# Side chains at the interface of a minibinder and an IS200/IS605 transposase

The surface this binder covers is largely hydrophobic and rich in aromatic rings. It spans two helical stretches, the neighboring face of a β-sheet and a loop near the C-terminus of the target, an IS200/IS605 family transposase from a Bacteroidota bacterium.

Target sequence: MSNTYSQLYTHYVFAVQNRLSLINANWKAQLYKYMNGIIEQQGHKPFAINGIPDHVHVLVSMNPKQAPSDLLYHLKRSSSLWINQNKLVAGKFSWQEGFGAFSYGKSQIPYIVKYIENQEIHHKKQSFNEEYLEFLKLYEIEYDERYVLKPIL

Starting binder, 68 residues: SERVERGLRALRRGLRGMPNPEAAQQLYDAVEDLFRRGRVPNLDEIEISPGDRAIFFAALLQAILAAR

Predicted structure:
Amino acid sequence: MSNTYSQLYTHYVFAVQNRLSLINANWKAQLYKYMNGIIEQQGHKPFAINGIPDHVHVLVSMNPKQAPSDLLYHLKRSSSLWINQNKLVAGKFSWQEGFGAFSYGKSQIPYIVKYIENQEIHHKKQSFNEEYLEFLKLYEIEYDERYVLKPIL
Amino acid sequence: SERVERGLRALRRGLRGMPNPEAAQQLYDAVEDLFRRGRVPNLDEIEISPGDRAIFFAALLQAILAAR
């Protein structure tokens, strides 16, 4: 255990408004560095940030003094302003309302980091079902091979 | 089993934030079939945005880890 007072590890997911693929490979690293800075300024420790052009995953060791919704408000607001002030997209950049948040124990963190770091692989051009099957294989989930690709009953 | 129920509860919580409750229920039912019966139904009929797919896979990972 690395922290005797708090072990609040949270994985956040949020997307670009209207599912637009606006986060460009040419500046995404600068965005992630900026987001790391916001997270640290808010008193938390960022563990991983990655994504594809239409959404971002963030893994954070949370300072318990701030609620997840407060961190995400600051993160979304500051990063959208940064993107727009630097004119990194044509028109206006906005995040979609809402976010996913998933908490984990310390022993689970390597799995979450693996998932976050492999975002481009997980979201390559595949059907949803192909992505699901690949996910199950990647995380070694057993299923009955006789029922793969059959209609949903 | 207690592991399956733990995983499904985690999944339900993770999917609660999805904007489309019908898609969320379809996804829950699909994973329930997997956890209880080892069946992998075809998810291609479920209408879901790329952003919501990311939420689903994050919730699924949490459910898998909770079930271990």
């Amino acid at each position: 255990m690395s922290n005797t007072y708090s072990q609040l590890y949270t994985h956040y997911v949020f997307a670009v408004q209207n599912r637009l693929s606006l986060i460009n490979a040419n500046w995404k690293a600068q965005l992630y560095k900026y987001m790391n800075g916001i997270i640290e300024q808010q008193g938390h420790k960022p563990f991983a940030i990655n994504g594809i052009p239409d959404h971002v995953h963030v893994l954070v060791s949370m300072n318990p003094k701030q609620a997840p919704s407060d961190l995400l408000y600051h993160l979304k607001r500051s990063s959208s302003l940064w993107i727009n002030q630097n004119k990194l997209v044509a028109g206006k950049f906005s995040w979609q309302e809402g976010f996913g948040a998933f908490s984990y124990g310390k022993s689970q963190i390597p799995y979450i980091v693996k998932y976050i770091e492999n975002q481009e692989i997980h979201h390559k051009k595949q059907s949803f079902n192909e992505e699901y099957l690949e996910f199950l294989k990647l995380y070694e989930i057993e299923y009955d091979e006789r029922y793969v690709l059959k209609p949903i009953l | 089993s207690e592991r399956v129920e733990r995983g499904l509860r985690a999944l339900r919580r993770g999917l609660r934030g999805m904007p489309n409750p019908e898609a969320a229920q379809q996804l829950y039912d699909a994973v329930e079939d997997l956890f209880r019966r080892g069946r992998v139904p075809n998810l291609d009929e479920i209408e879901i945005s790329p952003g919501d797919r990311a939420i689903f896979f994050a919730a699924l990972l949490q459910a898998i880890l909770a079930a271990r």

The binder lays its third helix across target Phe102, Tyr115, Phe128, Tyr132 and Phe135. The long loop before that helix runs past target Asn129, and the second helix reaches target Leu136, Ile141 and Tyr143.

Structures and binding changes alike are computed, not measured, and reflect how favorable each modelled interface looks. Each variant is built on, and compared with, the best design so far, the incumbent.

## Val40 to Thr and Gly51 to Ala

Val40 to Thr with Gly51 to Ala renders the binder more potent in the prediction. In the long loop, Val40 lies against target Tyr132, Leu133, Leu136, Tyr143 and Val148. Threonine is similar in shape but carries a hydroxyl, and it trades that spread of nonpolar contacts for packing and a hydrogen bond with Tyr132. In the third helix, Ala51 reaches target His55, where glycine only grazed the target, and alanine generally steadies a helix. Either substitution could account for the gain, and both are carried forward.

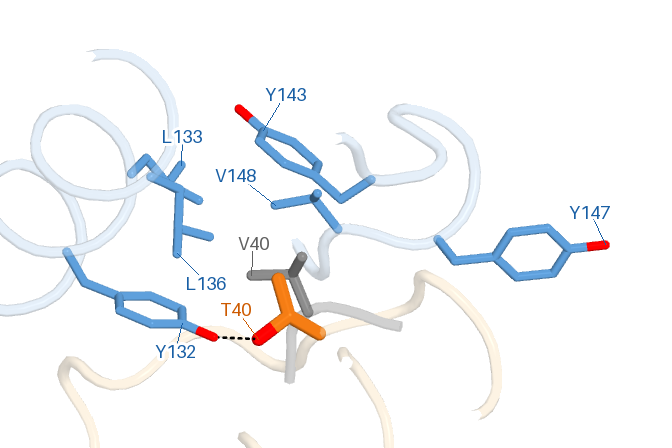
Val40 to Thr near target Tyr132, Leu136 and Tyr143, with the old side chain gray, the new one orange and target residues blue. Only one of the repeated predictions is pictured each time, with dashes for its possible hydrogen bonds; only those that persist from model to model count as bonds in the text.

## Leu60 to Lys

Leu60 to Lys is predicted to underperform the incumbent by a wide margin. Both side chains extend from the third helix onto target Tyr132 and Phe135, but lysine brings a charge among those rings, which is probably costly to bury. New polar contacts, including a salt bridge from binder Arg53 to target Glu131, do not compensate, and binder Ile64 loses target Ile141. Leucine stays.

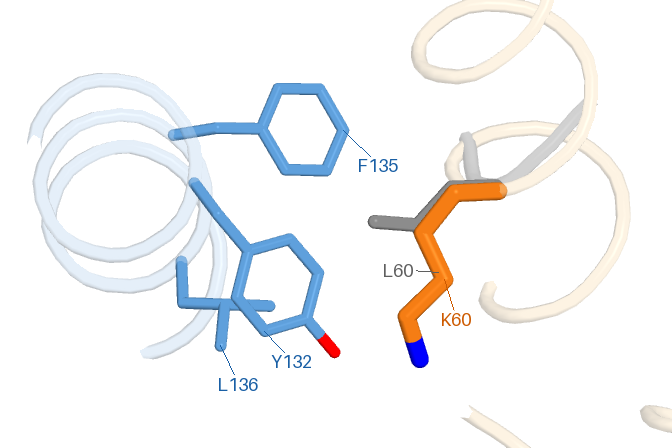
Leu60 to Lys beside target Tyr132, Phe135 and Leu136.

## Leu61 to Phe

Leu61 to Phe pushes predicted binding upward. This third-helix position faces a pocket lined by target Tyr111, Ile112, Tyr115, Phe135 and Tyr139. Phenylalanine meets the same residues as leucine, so the likely advantage is a fuller fit against aromatic walls. Nearby, binder Pro50 and Ile55 pick up target Arg19 and Gly100 respectively, while binder Phe57 lets go of Tyr115. Phe61 joins the incumbent.

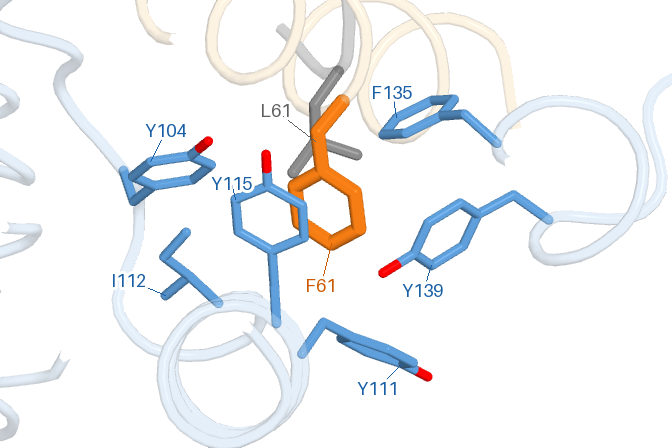
Leu61 to Phe among target Tyr111, Ile112, Tyr115, Phe135 and Tyr139.

## Phe56 to Tyr and Leu60 to Met

Phe56 to Tyr together with Leu60 to Met severely compromises computed affinity. Phe56, on the third helix, rests against target Phe128 and Tyr132, whereas tyrosine finds no stable contact, perhaps because its hydroxyl cannot be accommodated. One turn along, Met60 keeps Tyr132 but exchanges target Phe135 for Phe128. The blame cannot be divided between them, and neither is kept.

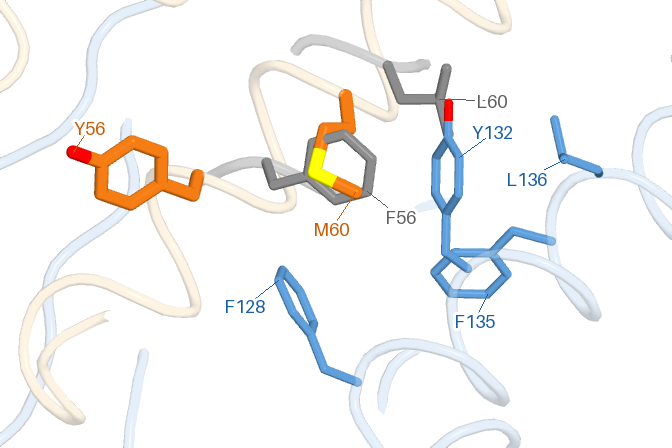
Phe56 to Tyr and Leu60 to Met, with target Phe128, Tyr132 and Phe135.

## Ile64 to Phe

The Ile64 to Phe variant is expected to bind about as well as the incumbent. Late in the third helix, isoleucine touches target Phe135 and Ile141. The ring keeps Phe135 and swaps Ile141 for target Leu136 and Tyr139. This looks like an even exchange of hydrophobic contacts, and Ile64 remains.

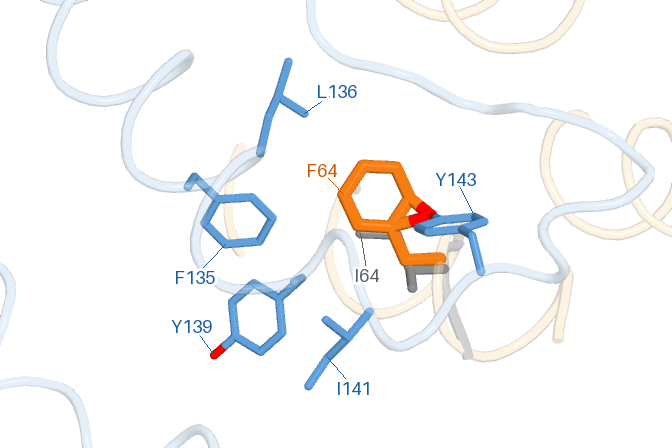
Ile64 to Phe near target Phe135, Leu136, Tyr139 and Ile141.

## Leu43 to Tyr

With Leu43 to Tyr, modelled binding falls sharply. Leu43 anchors the long loop against target Phe128, Asn129 and Tyr132, and its backbone hydrogen-bonds to Asn129. Tyrosine retains that bond and the aromatic neighbors but no longer packs against Asn129. Binder Thr40 also loses its hydrogen bond to Tyr132, and binder Leu34 loses target Leu136. Although binder Asn42 and Asp44 gain hydrogen bonds to Asn129, the larger side chain seems to unseat the loop, and it is discarded.

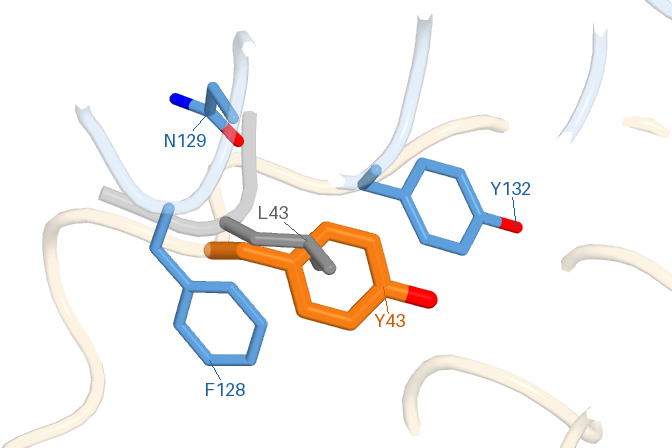
Leu43 to Tyr against target Phe128, Asn129 and Tyr132.

## Leu43 to Gly, Ile46 to Val and Leu60 to Val

Combining Leu43 to Gly, Ile46 to Val and Leu60 to Val renders the binder far less potent in the prediction. No reliable pose emerges, so the new contacts cannot be read. Loop residue Ile46 has no persistent target contact in the incumbent, but both leucines bear on target Tyr132. Removing one side chain and shortening the other plausibly strips away central packing. The incumbent stands.

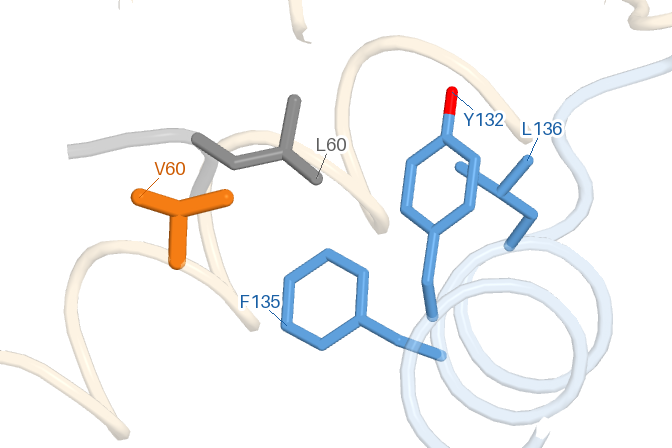
Leu60 to Val near target Tyr132, Phe135 and Leu136, with the variant superposed on the earlier design's pose.

## Gly14 to Ile and Phe57 to Lys

Gly14 to Ile paired with Phe57 to Lys underperforms the incumbent in the model. In the first helix, Ile14 makes proper contact with target Phe102, which glycine only brushed. In the third helix, Phe57 lies against target Phe128, Glu131, Tyr132 and Phe135. Lysine forms a salt bridge with Glu131 and keeps Phe135, but gives up the other rings. That lost packing is a likely cause, though Ile14 is not tested alone. Both are dropped.

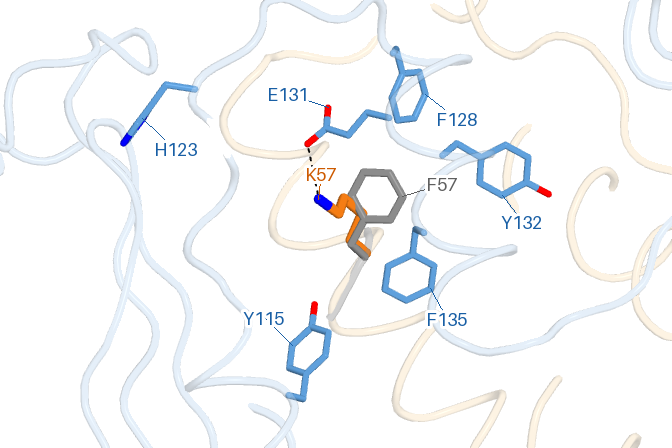
Phe57 to Lys among target Phe128, Glu131, Tyr132 and Phe135.

## Ala30 to Ile and Leu34 to Phe

Ala30 to Ile with Leu34 to Phe drives predicted binding steeply downward. Both sit in the second helix, where position 30 makes no lasting target contact in either form. Leu34 fits against target Leu136, Ile141 and Tyr143, while phenylalanine leaves that patch for target Pro151. Binder Thr40 also loses its hold on target Tyr132. The added bulk at one or both positions appears to shift how the binder sits, so the pair is set aside.

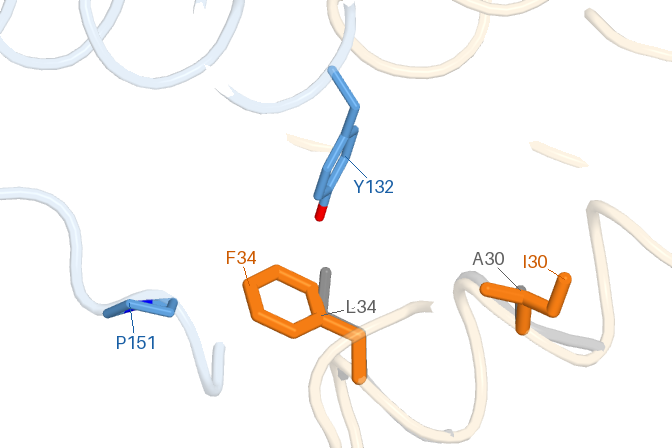
Ala30 to Ile and Leu34 to Phe, with target Tyr132 and Pro151 and the old binder superposed on the new pose.

## Leu43 to Ile

Leu43 to Ile leaves computed affinity essentially intact. Isoleucine reproduces leucine's packing on target Phe128, Asn129 and Tyr132, along with the backbone hydrogen bond. Set beside the tyrosine result, this suggests that the site suits an aliphatic side chain of this size, with either branching pattern. The incumbent keeps leucine.

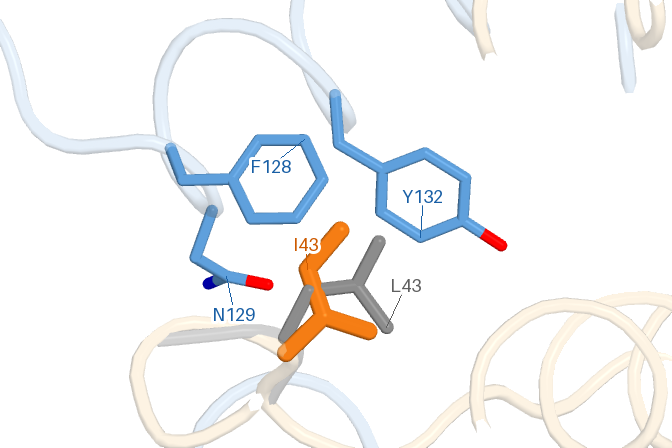
Leu43 to Ile beside target Phe128, Asn129 and Tyr132.

## Pro19 to Ala, Asp33 to Glu and Ala67 to Gly

The variant carrying Pro19 to Ala, Asp33 to Glu and Ala67 to Gly is predicted to be better able to bind. These positions lie in the first connecting loop, the second helix and the end of the third helix, and none holds a target contact before or after. Binder Arg53 gains a hydrogen bond to the backbone of target Ser127, but that bond also appears with Ile64 to Phe, without net benefit. The contacts do not explain this gain. All three substitutions are carried forward.

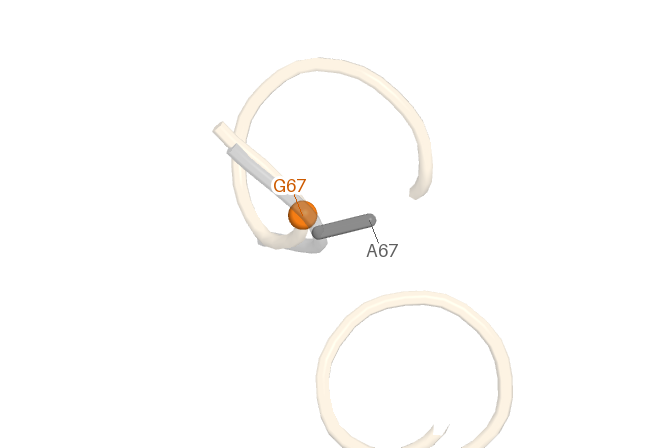
Ala67 to Gly, with no target residue close enough to be drawn.

## Asn42 to Asp

With Asn42 to Asp, modelled binding stays level. In the long loop, asparagine touches target Asn129 and Leu149, and aspartate retains only Asn129. Neither the new charge nor the lost contact seems to matter much, and Asn42 is retained.

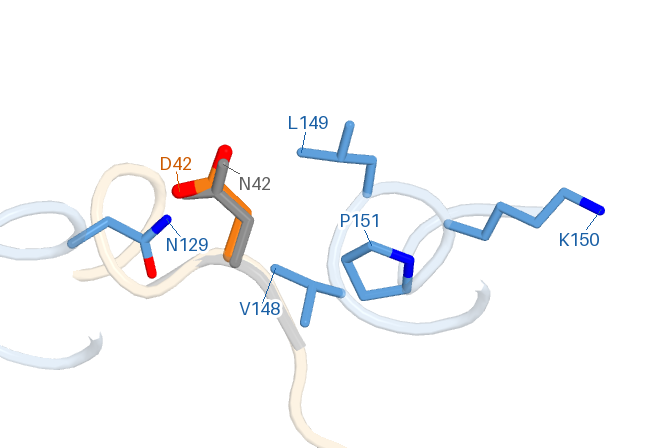
Asn42 to Asp near target Asn129, Leu149 and Lys150.

## Ala58 to Val

Ala58 to Val makes the binder much less potent in the prediction. Ala58 points from the third helix toward target Phe102 on the sheet. Valine keeps that contact and adds target His11, but binder Leu65, two turns along, loses target Tyr104. The branched side chain probably props the helix away from a closely fitting surface, and valine also favors helices less. Alanine stays.

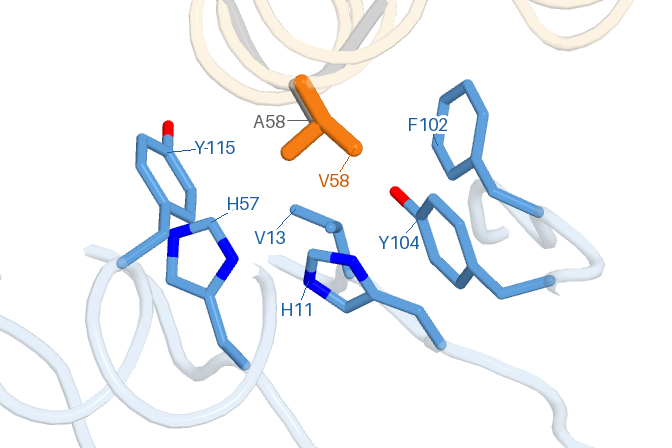
Ala58 to Val facing target His11, Phe102 and Tyr104.

## Val4 to Ile

Val4 to Ile is predicted to match the incumbent. Neither side chain, early in the first helix, engages the target consistently, so the extra carbon has little to act on. It is not adopted.

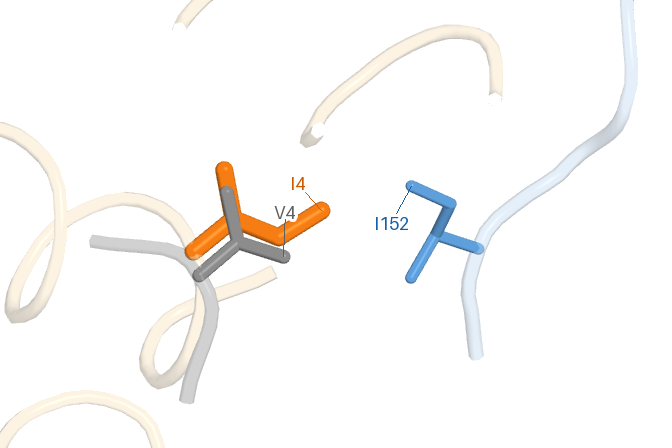
Val4 to Ile, with target Ile152.

## Pro41 to Gly, Asn42 to Asp and Glu47 to Pro

Together, Pro41 to Gly, Asn42 to Asp and Glu47 to Pro move predicted binding in neither direction. All lie in the long loop. Position 41 only skims the target around Asn129 and Val148 in either form, position 47 stays clear, and Asp42 again loses target Leu149. Binder Thr40 no longer packs against target Tyr132, with no evident net cost. These loop positions appear permissive, and the incumbent is unchanged.

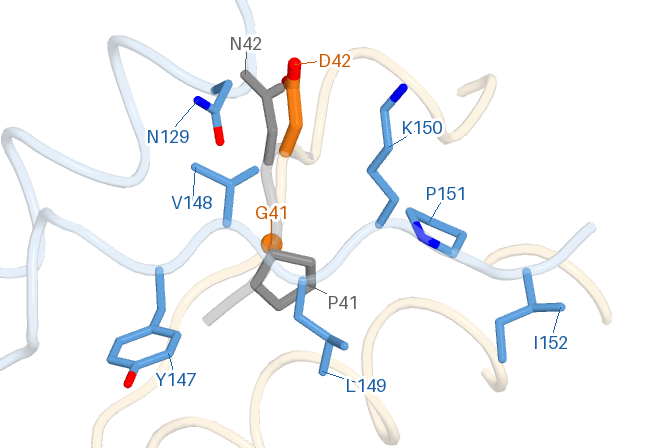
Pro41 to Gly and Asn42 to Asp near target Asn129, Val148, Leu149 and Lys150.

## Leu27 to Phe, Ala59 to Gly and Arg68 to Gly

The combination of Leu27 to Phe, Ala59 to Gly and Arg68 to Gly badly compromises computed affinity. In the second helix, Phe27 meets target Phe128 as leucine does. Gly59 nearly loses alanine's contact with target Phe102 and may loosen the third helix, while terminal Gly68 forfeits arginine's hydrogen bond to the backbone of target Tyr139. Binder Asp44 also loses its bond to the Phe128 backbone. Any of the substitutions could contribute, and none is kept.

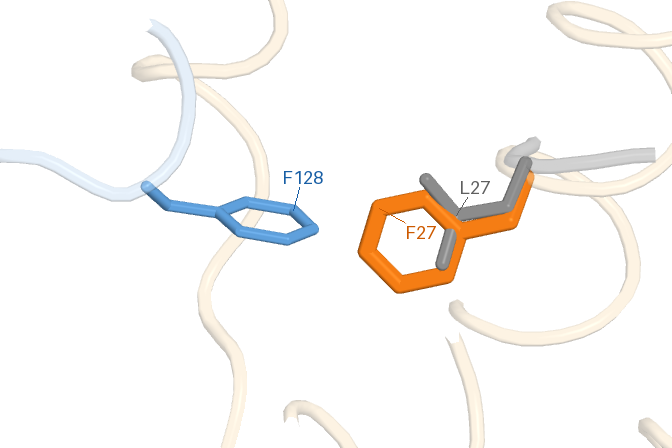
Leu27 to Phe next to target Phe128.

## Ile55 to Trp

The Ile55 to Trp variant is expected to be far less able to bind. From the third helix, isoleucine rests on target Gly100, and tryptophan extends to target Phe99 and Phe102 as well. The contacts alone do not account for the loss, though the indole may be too large to sit against the sheet without strain. Ile55 is retained.

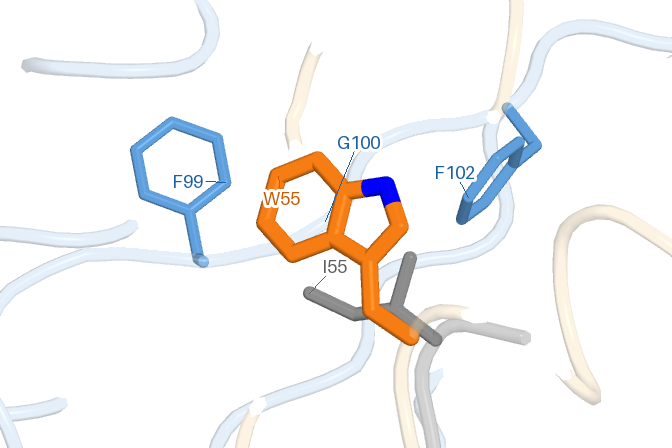
Ile55 to Trp over target Phe99, Gly100 and Phe102.

## The resulting design

The best design carries Pro19 to Ala, Asp33 to Glu, Val40 to Thr, Gly51 to Ala, Leu61 to Phe and Ala67 to Gly. It is predicted to bind far better than the starting design, with a confidently modelled interface.

Final sequence: SERVERGLRALRRGLRGMANPEAAQQLYDAVEELFRRGRTPNLDEIEISPADRAIFFAALFQAILAGR

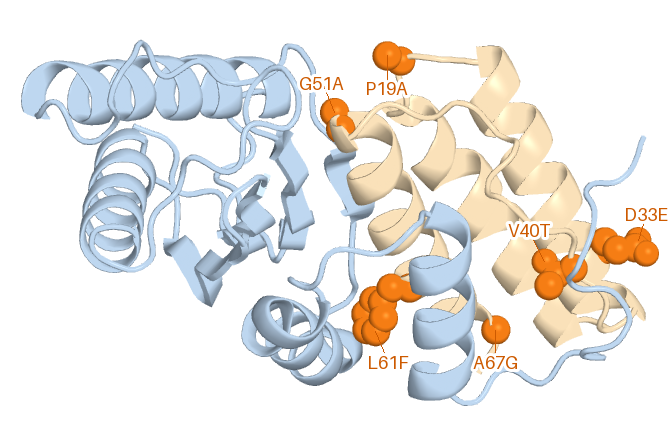
The final complex, with the target pale blue, the binder pale orange and side chains that differ from the start as orange spheres.

## What this target wants from a binder

The predictions favor a hydrophobic third helix sized closely to the surface beneath it. Binder Phe56, Phe57 and Leu60 cover the cluster of target Phe128, Tyr132 and Phe135. Phenylalanine at binder position 61 suits the pocket around target Tyr111, Tyr115 and Tyr139, and is the only gain traced to a single substitution. Position 64 accepts isoleucine or phenylalanine. Toward the sheet, the model prefers alanine at 58 and isoleucine over tryptophan at 55.

In the binder's long loop, the predictions favor leucine or isoleucine at 43, with Asp44 hydrogen-bonding to target Ser127 and the adjoining backbone. Thr40 bonded to target Tyr132 and Leu34 against target Leu136 also belong to the best design, though neither is tested alone. Binder positions 4, 41, 42 and 47 tolerate the changes tried.

What the predictions disfavor is lysine within the aromatic cluster, extra bulk at 43, 55 or 58, and combinations that shrink the anchoring leucines. Added contacts, even a salt bridge, do not by themselves improve predicted binding on this surface.